The target is large ribosomal subunit protein uL10 from Mycoplasmatota, possibly a single domain of it.

Target sequence: MSDLRDAKVLVVNEITEMLENAKALVVANYQGLNVEQLQELRTEAKANGVSLKVFKNRLVKHAASKLNYDALNDHLAGQNIYVFGNDDDISAAKLVANFAKKHKKLEIVAGIFENKVINADQVKVVATLPTYEEALMTLGSSLLTPLRHLAMGLDMMVKENKIQG

Starting antibody Fv, numbered sequentially along its heavy (H:) and light (L:) chains: VH: DVQLKQSGPGLVQPSQSLSITCTVSGFSLTDSYIHWVRQSPGKGLEWLGVIDPKGDKDYNAAFISRLTISKDNSKSQVFFKMNSLQANDTGIYYCGRSDYPDAIIYWGQGTSVTVSS VL: DIQMTQTTSSLSASLGDRVTISCRASQDIDGELNWYQQKPDGTVKLLIYYADKLVSGVPSRFSGSGSGTDYSLTISNLEQEDIATYFCQQDLSDSSTFGGGTKLEIK

In silico complex, binder last:
């Protein structure tokens, strides 16, 4: 086994660990953003406690397949940035959606929410959800789970699972 | 011994297609990533695309509308076709094998391509 | 795209010299940086991958260093066979990109 193949395995293992530890993932295409805009995005990510990494799609596909996120792989094309929500499952989507409003070249591609692959429209819905802290202040935790499921369009996800069965 | 040997025409007229065949030996195309890179006076080295062991392709966005990469595993050949060549497509075109995704450890000899006006 | 800049396009040095070639990325590439040598006859070799890892069979006088956005290739004890153009390549994104090259000449 060559030293180069060993280095590839290390990168795939890093991606796998980040996917395992994250509470959410958002994938966005950044083609067309300039250096200043990318630095702005990195600054906002740091301010929101969100990890932001550029990886090769081919290596992410290997890691996603290991974790049974194969449905993600059909979305992975072009120049993507990978946004990991480590502290909560909403902040990554909020960051990317708000930045995309300011800079139209950033396009949401897909994501992972509650251990399921979700499409760009569903990521945008996740971005509108209240944070855990906001939900506790308003209605208590008993309403949060049904609200998230309804807002994500889980009817579509449940229908997809039932049709494929 | 790992080798990549390139063949194809060196002179192309404007608006014509470029076809290059990369014939490999010493390894199997079912285990390898084959990349295409060009070198031009105006833009230096440019990554053009890759074909993976399963035959899936990724292309540089600037070339995707006119570039096709394909292969025949049984003949140990990778095919490069680029349409609608113009003068700024003049350069040297390389195929290469990587073990690390885009770190090309084995290179073909290059195909010098001139697009005459 | 991640832009790779080699500000020195041409470099002259004497045999036995220590030569350093610089490469800067437009963003942090986390050590995902390769170095290539292109000989005058067009032959290309990979020298260094992952910023500082020497490819098997490459002379030990070649070394790589750097992190973040700033990377270097160092040739200790320059030899005649080292006349070439040296390119860096970022290997972080799917559409990898190359520096403009640094042509090394012996005076």
């Amino acid at each position: 086994m060559s030293d180069l193949r060993d280095a590839k395995v290390l990168v795939v293992n890093e991606i796998t660990e980040m996917l395992e530890n994250a509470k959410a993932l958002v994938v966005a295409n950044y083609q067309g953003l300039n250096v200043e805009q990318l630095q702005e995005l990195r600054t906002e990510a740091k301010a929101n406690g969100v990890s932001l990494k550029v990886f090769k799609n081919r290596l992410v596909k290997h890691a996603a397949s290991k974790l049974n996120y194969d449905a993600l792989n059909d979305h992975l094309a072009g120049q993507n940035i990978y946004v990991f929500g480590n502290d909560d499952d909403i902040s990554a989507a909020k960051l990317v959606a708000n930045f995309a409003k300011k800079h139209k070249k950033l396009e949401i591609v897909a994501g992972i929410f509650e251990n399921k692959v979700i499409n760009a429209d569903q990521v945008k819905v996740v971005a509108t959800l209240p944070t855990y802290e906001e939900a506790l202040m308003t209605l208590g935790s008993s309403l949060l789970t049904p609200l998230r499921h309804l807002a994500m369009g889980l009817d579509m996800m449940v229908k997809e699972n039932k049709i494929q069965g | 011994d790992v080798q990549l040997k390139q063949s194809g025409p060196g002179l192309v007229q404007p608006s014509q297609s470029l076809s290059i065949t990369c014939t490999v030996s010493g390894f199997s195309l079912t285990d390898s990533y084959i990349h295409w890179v060009r070198q031009s006076p105006g833009k230096g080295l440019e990554w053009l695309g890759v074909i993976d062991p399963k035959g899936d392709k990724d292309y540089n966005a600037a070339f995707i509308s006119r570039l096709t990469i394909s292969k025949d595993n049984s003949k140990s050949q990778v095919f490069f076709k680029m349409n609608s060549l113009q003068a700024n497509d003049t350069g040297i075109y390389y195929c290469g094998r990587s073990d690390y995704p885009d770190a090309i450890i084995y290179w073909g000899q290059g195909t010098s391509v001139t697009v005459s006006s | 795209d991640i832009q790779m800049t080699q500000t020195t396009s041409s470099l002259s040095a004497s045999l036995g010299d220590r030569v350093t070639i610089s490469c800067r990325a437009s963003q942090d590439i986390d050590g995902e940086l390769n170095w290539y040598q292109q000989k005058p006859d067009g032959t290309v070799k990979l020298l260094i991958y992952y910023a500082d890892k020497l490819v098997s069979g490459v002379p030990s006088r070649f070394s790589g260093s750097g992190s973040g956005t700033d990377y270097s290739l160092t040739i200790s004890n320059l030899e005649q066979e080292d006349i070439a153009t040296y390119f860096c390549q970022q290997d972080l994104s799917d559409s990898s990109t190359f520096g403009g090259g640094t042509k090394l000449e012996i005076k």

All structures and binding outcomes here are computed predictions, and none was measured.

## Trial 1

H:Pro101Ala/L:Tyr49Leu/L:Ser93Tyr ranks worse than the starting design, which remains the running best. In CDR-H3, H:Pro101 lies against target Lys8, Lys56 and Leu59, while framework residue L:Tyr49 covers target Asp3 and Leu4. Both replacements offer less surface, and tyrosine adds bulk where L:Ser93 makes a backbone hydrogen bond with target Lys56. The variant cannot be placed reliably, so these remain possible causes only.

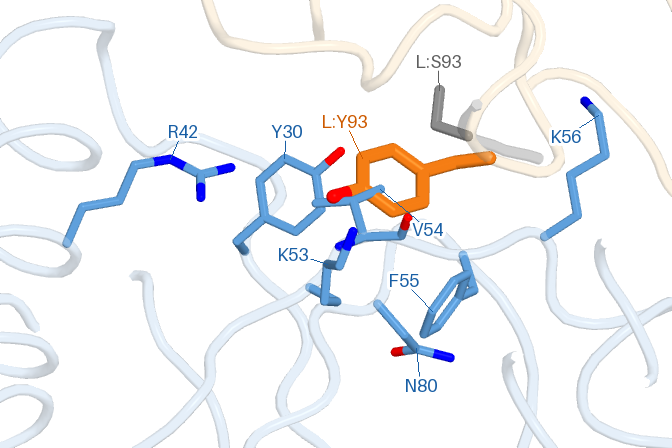
L:Ser93Tyr is overlaid on the earlier pose near target Val54, Phe55 and Lys56, with the old side chain gray, the new one orange and target residues blue. Each close-up shows one of several predicted models, with close polar atoms joined by dashes; some don't hold up in repeat predictions, and the text doesn't count them.

## Trial 2

Predicted affinity is lower for H:Tyr100Lys/L:Tyr49Leu/L:Leu92Ile. The ring of H:Tyr100 rests on target Lys8, so lysine here could bring like charges together. L:Leu92, in CDR-L3, touches target Val54 and pairs backbone to backbone with Lys56, an arrangement that a beta-branched isoleucine might disturb. L:49 again loses its ring. No dependable pose distinguishes these effects.

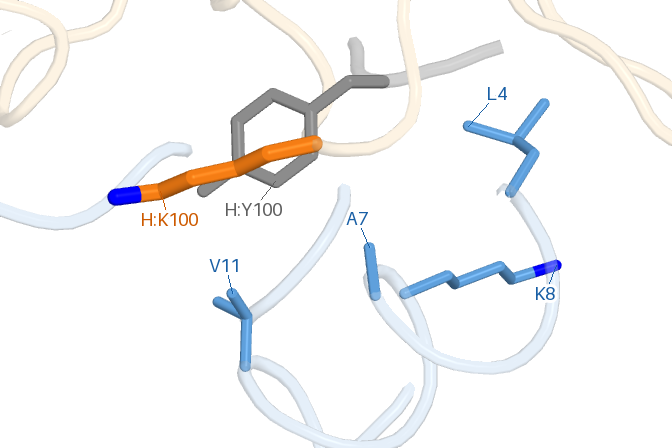
H:Tyr100Lys is shown with target Leu4, Ala7, Lys8 and Val11.

## Trial 3

H:Asp102Asn/L:Asp91Glu/L:Leu92Val is disfavored by the calculation. In the running best, H:Asp102 forms salt bridges with target Lys56 and Arg58, and L:Asp91 also pairs with Lys56. Asparagine removes one charge, glutamate moves the other outward, and valine shortens the side chain beside target Val54. Poorer pairing with this basic patch is plausible, although the new contacts are uncertain.

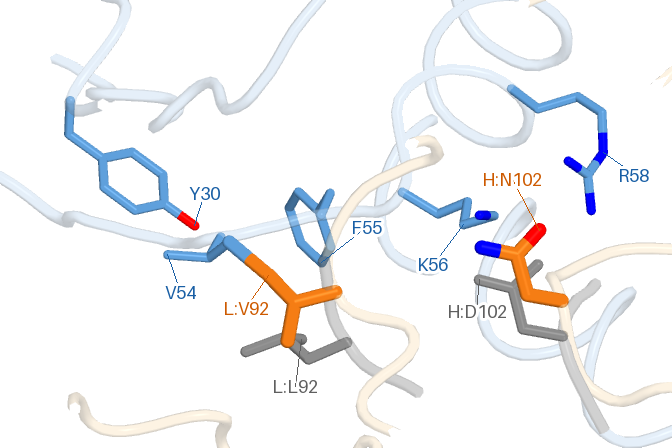
L:Leu92Val and H:Asp102Asn appear with target Val54, Lys56 and Arg58.

## Trial 4

With L:Asp30Phe/L:Leu92Asp/L:Ser95Asn, predicted affinity decreases. L:Asp30, in CDR-L1, has mixed surroundings: it pairs with target Lys53 but lies near the like-charged Glu14. Phenylalanine would remove both attraction and repulsion, while aspartate at L:92 puts a short, charged group by nonpolar target Val54. L:Ser95 has no persistent contact to lose. The variant's binding mode is unresolved.

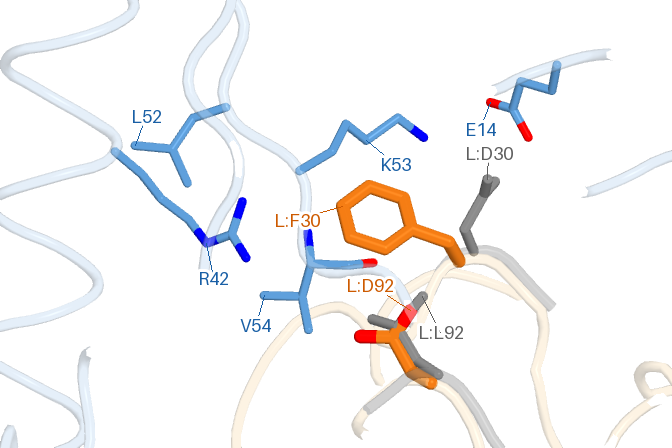
L:Leu92Asp and L:Asp30Phe are superimposed on the earlier pose beside target Glu14, Lys53 and Val54.

## Trial 5

H:Tyr100Phe/L:Asp91Thr is computed to be unfavorable. Phenylalanine keeps the ring that meets target Lys8 and loses only the hydroxyl, whereas threonine cannot reproduce the salt bridge from L:Asp91 to target Lys56. The lost charge is the more obvious suspect, but neither mutation is tested alone and the complex is not modelled with confidence.

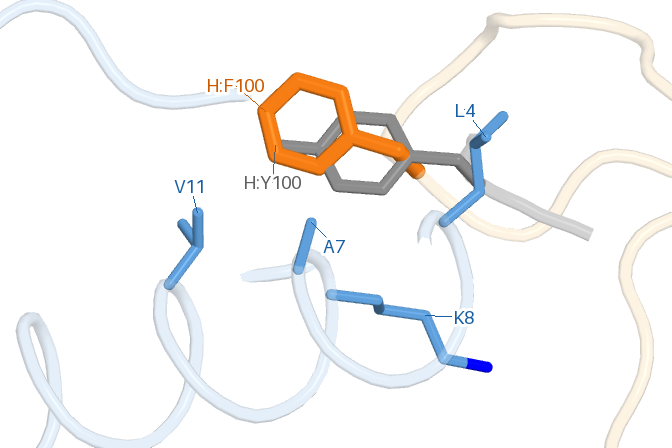
H:Tyr100Phe is drawn alongside target Leu4, Ala7, Lys8 and Val11.

## Trial 6

The variant H:Tyr33His/H:Ala103Arg/L:Leu92Phe ranks worse. H:Tyr33, in CDR-H1, only grazes target His62, and H:Ala103 is equally marginal at target Leu4, so their old contacts explain little. Arginine may be hard to accommodate near a basic surface, and a rigid ring at L:92 may sit poorly against target Val54. No reliable pose is available to check either idea.

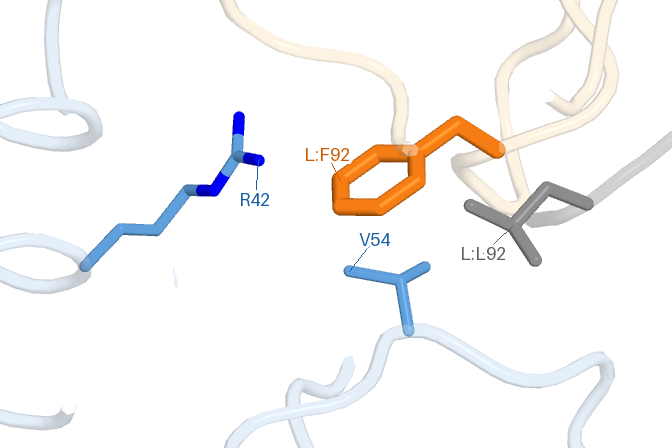
L:Leu92Phe is shown near target Arg42 and Val54.

## Trial 7

For H:Tyr100Phe/H:Pro101Lys/L:Leu92Lys, predicted affinity is lower. H:100 stays aromatic, but H:101 trades a rigid ring for a flexible cation beside target Lys8 and Lys56, where repulsion is possible. Lysine at L:92 adds charge too, though its hydrocarbon stem could still cover target Val54. The placement is too uncertain to attribute the loss to one mutation.

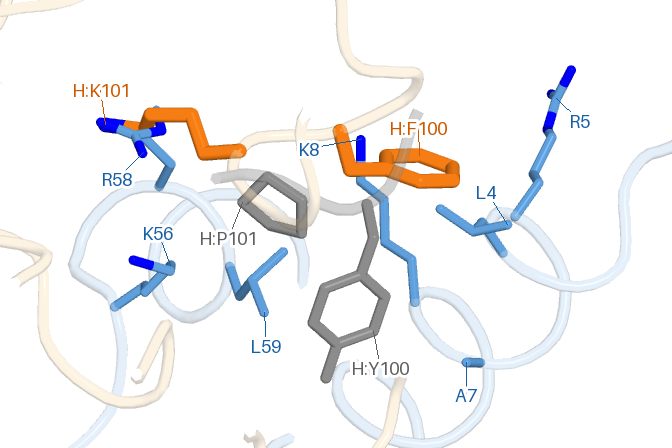
H:Tyr100Phe and H:Pro101Lys are laid onto the earlier pose among target Lys8, Lys56, Arg58 and Leu59.

## Trial 8

The calculation disfavors L:Tyr49Arg/L:Leu92Phe. Arginine could in principle pair with target Asp3, but it gives up the aromatic face that L:Tyr49 presents to Asp3 and Leu4. Phenylalanine again alters the side chain next to target Val54. No convincing pose emerges, so there is no evidence that a new salt bridge forms.

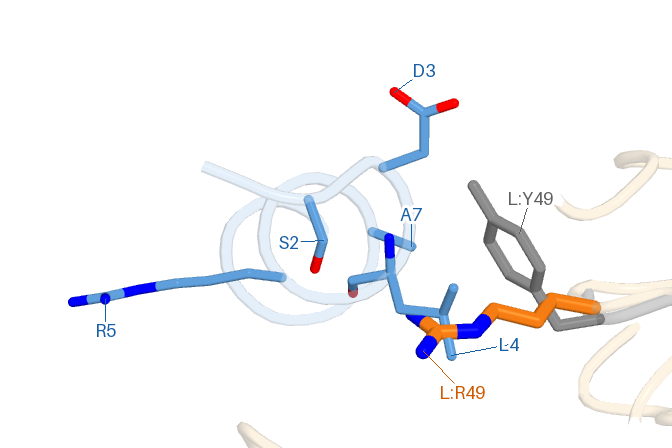
L:Tyr49Arg is overlaid on the earlier pose by target Asp3, Leu4 and Ala7.

## Trial 9

Predicted affinity decreases with H:Asp102Asn/L:Tyr49Glu. The first mutation neutralizes a partner of target Lys56 and Arg58. The second sets an acid beside target Asp3 and removes the ring from Leu4. Either could be costly, and the variant's contacts cannot be established.

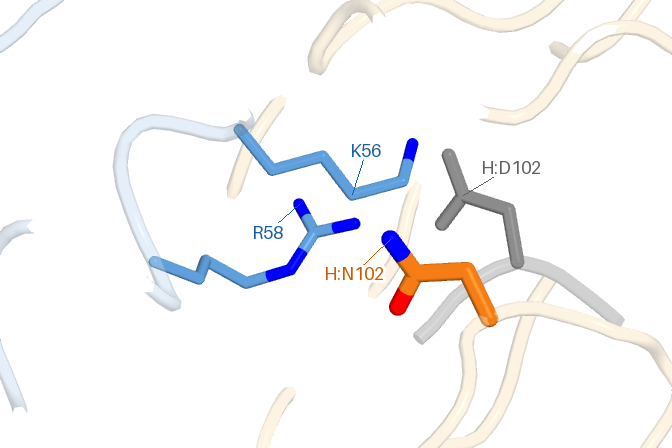
H:Asp102Asn is superimposed on the earlier pose next to target Lys56 and Arg58.

## Trial 10

H:Tyr100Lys/L:Asp30Thr ranks worse, leaving the starting design as the running best. Lysine again replaces the ring against target Lys8. Threonine relieves the like-charge approach to target Glu14 but forfeits the salt bridge with Lys53. Any relief seems insufficient, though the model gives no trustworthy view of this complex.

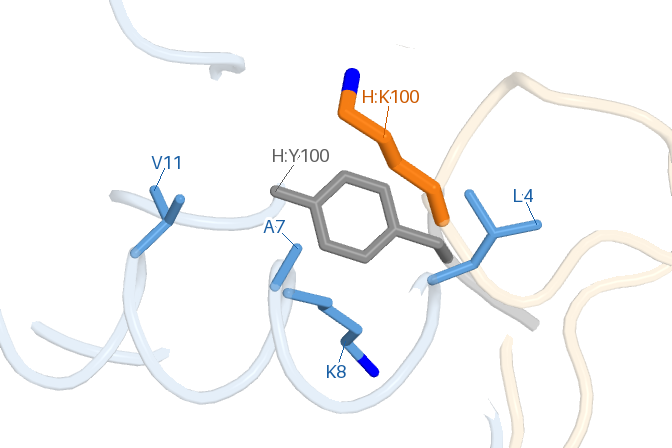
H:Tyr100Lys appears beside target Leu4, Ala7, Lys8 and Val11.

## Trial 11

L:Tyr49Phe/L:Asp94Gln has much higher predicted affinity and becomes the running best. L:Phe49 still covers target Asp3 and Leu4, so that packing does not need the hydroxyl. In CDR-L3, L:Gln94 keeps the aspartate's hydrogen bonds to target Asn57, including its backbone, and now also reaches Gly78. A longer, neutral amide may suit this uncharged polar site better than a carboxylate.

Elsewhere, H:Tyr33 gains a hydrogen bond to target Lys8 and H:Asp99 loses its bond to target Ser2. These modest changes do not fully explain so large a gain, and the credit belongs to the pair of mutations.

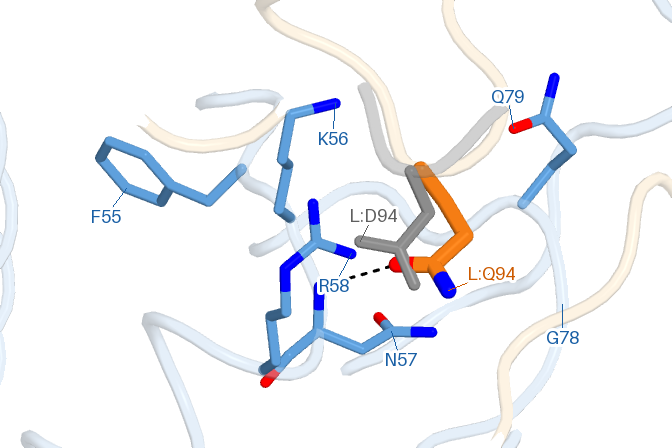
L:Asp94Gln is shown with target Asn57, Gly78 and Gln79.

## Trial 12

Against the new running best, H:Pro101Gln/H:Asp102Glu/L:Leu92Trp ranks far worse. H:Pro101 now lies on target Lys56 and Leu59 and makes a backbone hydrogen bond with Arg58. Glutamine makes that position polar, glutamate lengthens the neighboring partner of Lys56 and Arg58, and tryptophan may crowd target Val54. All three flank the same target segment, but with no credible pose their separate effects are unknown.

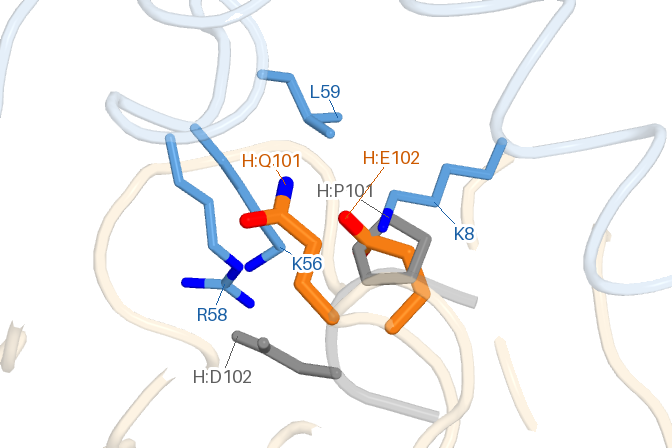
H:Pro101Gln and H:Asp102Glu are laid onto the earlier pose near target Lys56, Arg58 and Leu59.

## Trial 13

Predicted affinity increases with H:Tyr100Trp/H:Pro101Phe/L:Leu92Arg, and all three mutations join the running best. Where H:Tyr100 touched target Leu4, Ala7 and Lys8, the larger indole meets Arg5, Lys8, Val9, Leu59 and His62, spanning two helical segments. H:Phe101 lies against target Arg58 and Leu59, giving up proline's Lys56 contact and backbone hydrogen bond. Aromatic faces suit both nonpolar residues and the long stems of basic ones.

L:Arg92 preserves the Val54 contact and backbone pairing with Lys56. It adds packing on target Phe55, a hydrogen bond to the Val54 backbone and a salt bridge with Glu14, at the price of approaching Lys53. Lysine here belonged to a worse-ranked variant in trial 7, so either arginine's particular geometry or the accompanying mutations may matter.

Meanwhile, H:Asp52 gains a salt bridge with target Arg58, H:Asp102 leaves Lys56 and touches Leu4, and H:Tyr33 loses its bond to Lys8. The gain cannot be assigned to any one change.

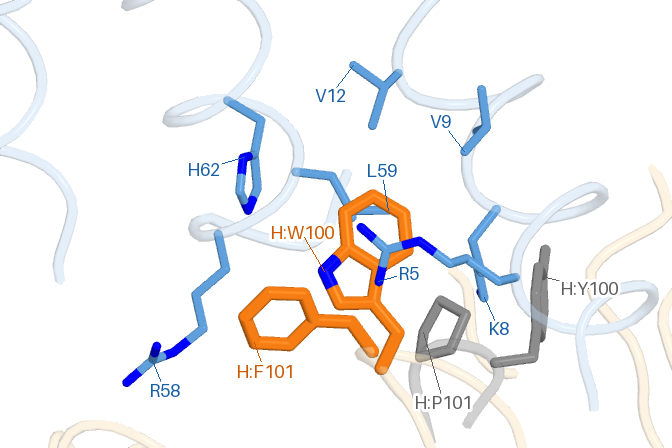
H:Tyr100Trp and H:Pro101Phe are shown with target Lys8, Val9, Arg58, Leu59 and His62, with the old binder laid onto the new pose.

## Trial 14

H:Asp52Gln/H:Asp99Arg/L:Asp91Gly is strongly disfavored by the calculation. H:Asp52, in CDR-H2, pairs with target Arg58, L:Asp91 bridges Lys8 and Lys56, and H:Asp99 touches Met1. Removing these acids and adding arginine probably spoils the charge match to this basic surface, although the variant's own contacts are unresolved.

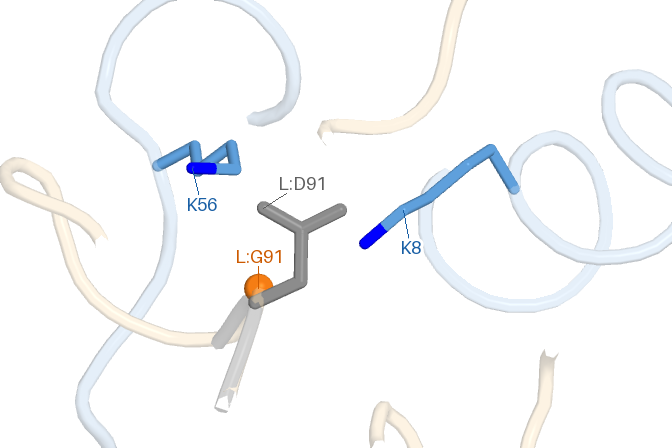
L:Asp91Gly is overlaid on the earlier pose with target Lys8 and Lys56.

## Trial 15

Predicted affinity is much lower for H:Asp99Ser/H:Tyr106His/L:Ser93Gln. Both heavy-chain positions touch target Met1, and smaller side chains may cover it less well. Glutamine could crowd the backbone hydrogen bond between L:Ser93 and target Lys56. No reliable pose is obtained, and the old contacts do not clearly account for the size of the drop.

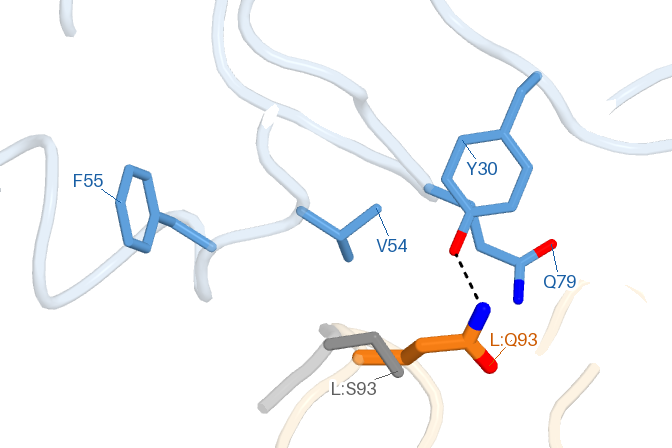
L:Ser93Gln is drawn with target Tyr30, Val54, Phe55 and Gln79.

## Trial 16

L:Glu32Met/L:Ser93Asn/L:Ser96Thr ranks far worse. L:Glu32, in CDR-L1, forms a salt bridge with target Lys8 and rests on Val11; methionine could keep the packing but not the charge pairing. The other mutations enlarge serines beside target Lys56, which L:Ser96 only brushes. Lost charge and crowding are both plausible, but the variant cannot be positioned with confidence.

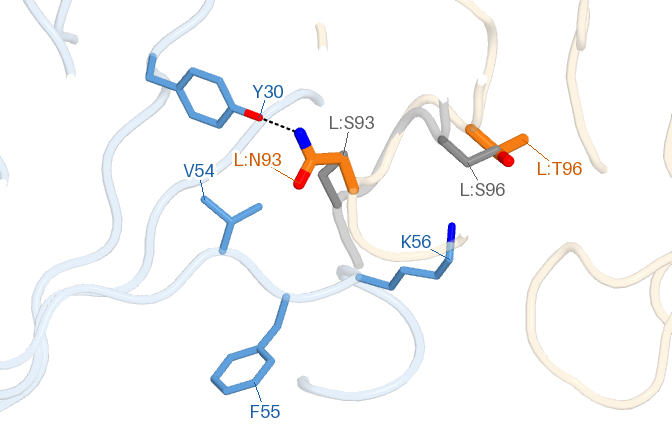
L:Ser93Asn and L:Ser96Thr appear with target Val54, Phe55 and Lys56.

## The final design

The best design comes from trial 13 and carries H:Tyr100Trp/H:Pro101Phe/L:Tyr49Phe/L:Leu92Arg/L:Asp94Gln. It ranks far better than the start, with a moderately confident predicted interface.

Final sequences: VH: DVQLKQSGPGLVQPSQSLSITCTVSGFSLTDSYIHWVRQSPGKGLEWLGVIDPKGDKDYNAAFISRLTISKDNSKSQVFFKMNSLQANDTGIYYCGRSDWFDAIIYWGQGTSVTVSS VL: DIQMTQTTSSLSASLGDRVTISCRASQDIDGELNWYQQKPDGTVKLLIFYADKLVSGVPSRFSGSGSGTDYSLTISNLEQEDIATYFCQQDRSQSSTFGGGTKLEIK

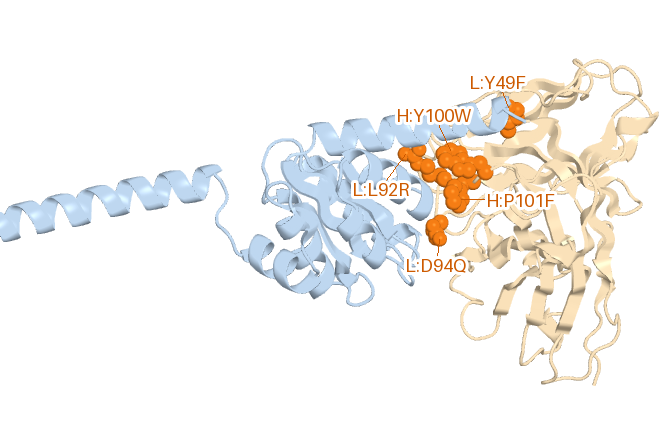
The final complex has the target in pale blue, the binder in pale orange and side chains that differ from the start as orange spheres.

## What this target wants

The predictions favor aromatic side chains against the target's helices: tryptophan at H:100 across Lys8, Val9 and Leu59, phenylalanine at H:101 against Arg58 and Leu59, and phenylalanine at L:49 over Asp3, Leu4 and Ala7. Acids complement the basic residues, with H:Asp52 and H:Asp58 at Arg58, L:Glu32 at Lys8, and L:Asp91 between Lys8 and Lys56.

Along target Val54 to Asn57, the favored CDR-L3 combines backbone hydrogen bonds with a long arginine at L:92 that reaches Glu14, a small serine at L:93 and a neutral glutamine at L:94.

The calculations disfavor variants that remove the interface acids, put lysine at H:100 or H:101, lose the ring at L:49, enlarge L:Ser93 or place a ring at L:92. Every trial combines mutations, so these are tendencies inferred from groups of changes, and whether any design really binds remains unknown.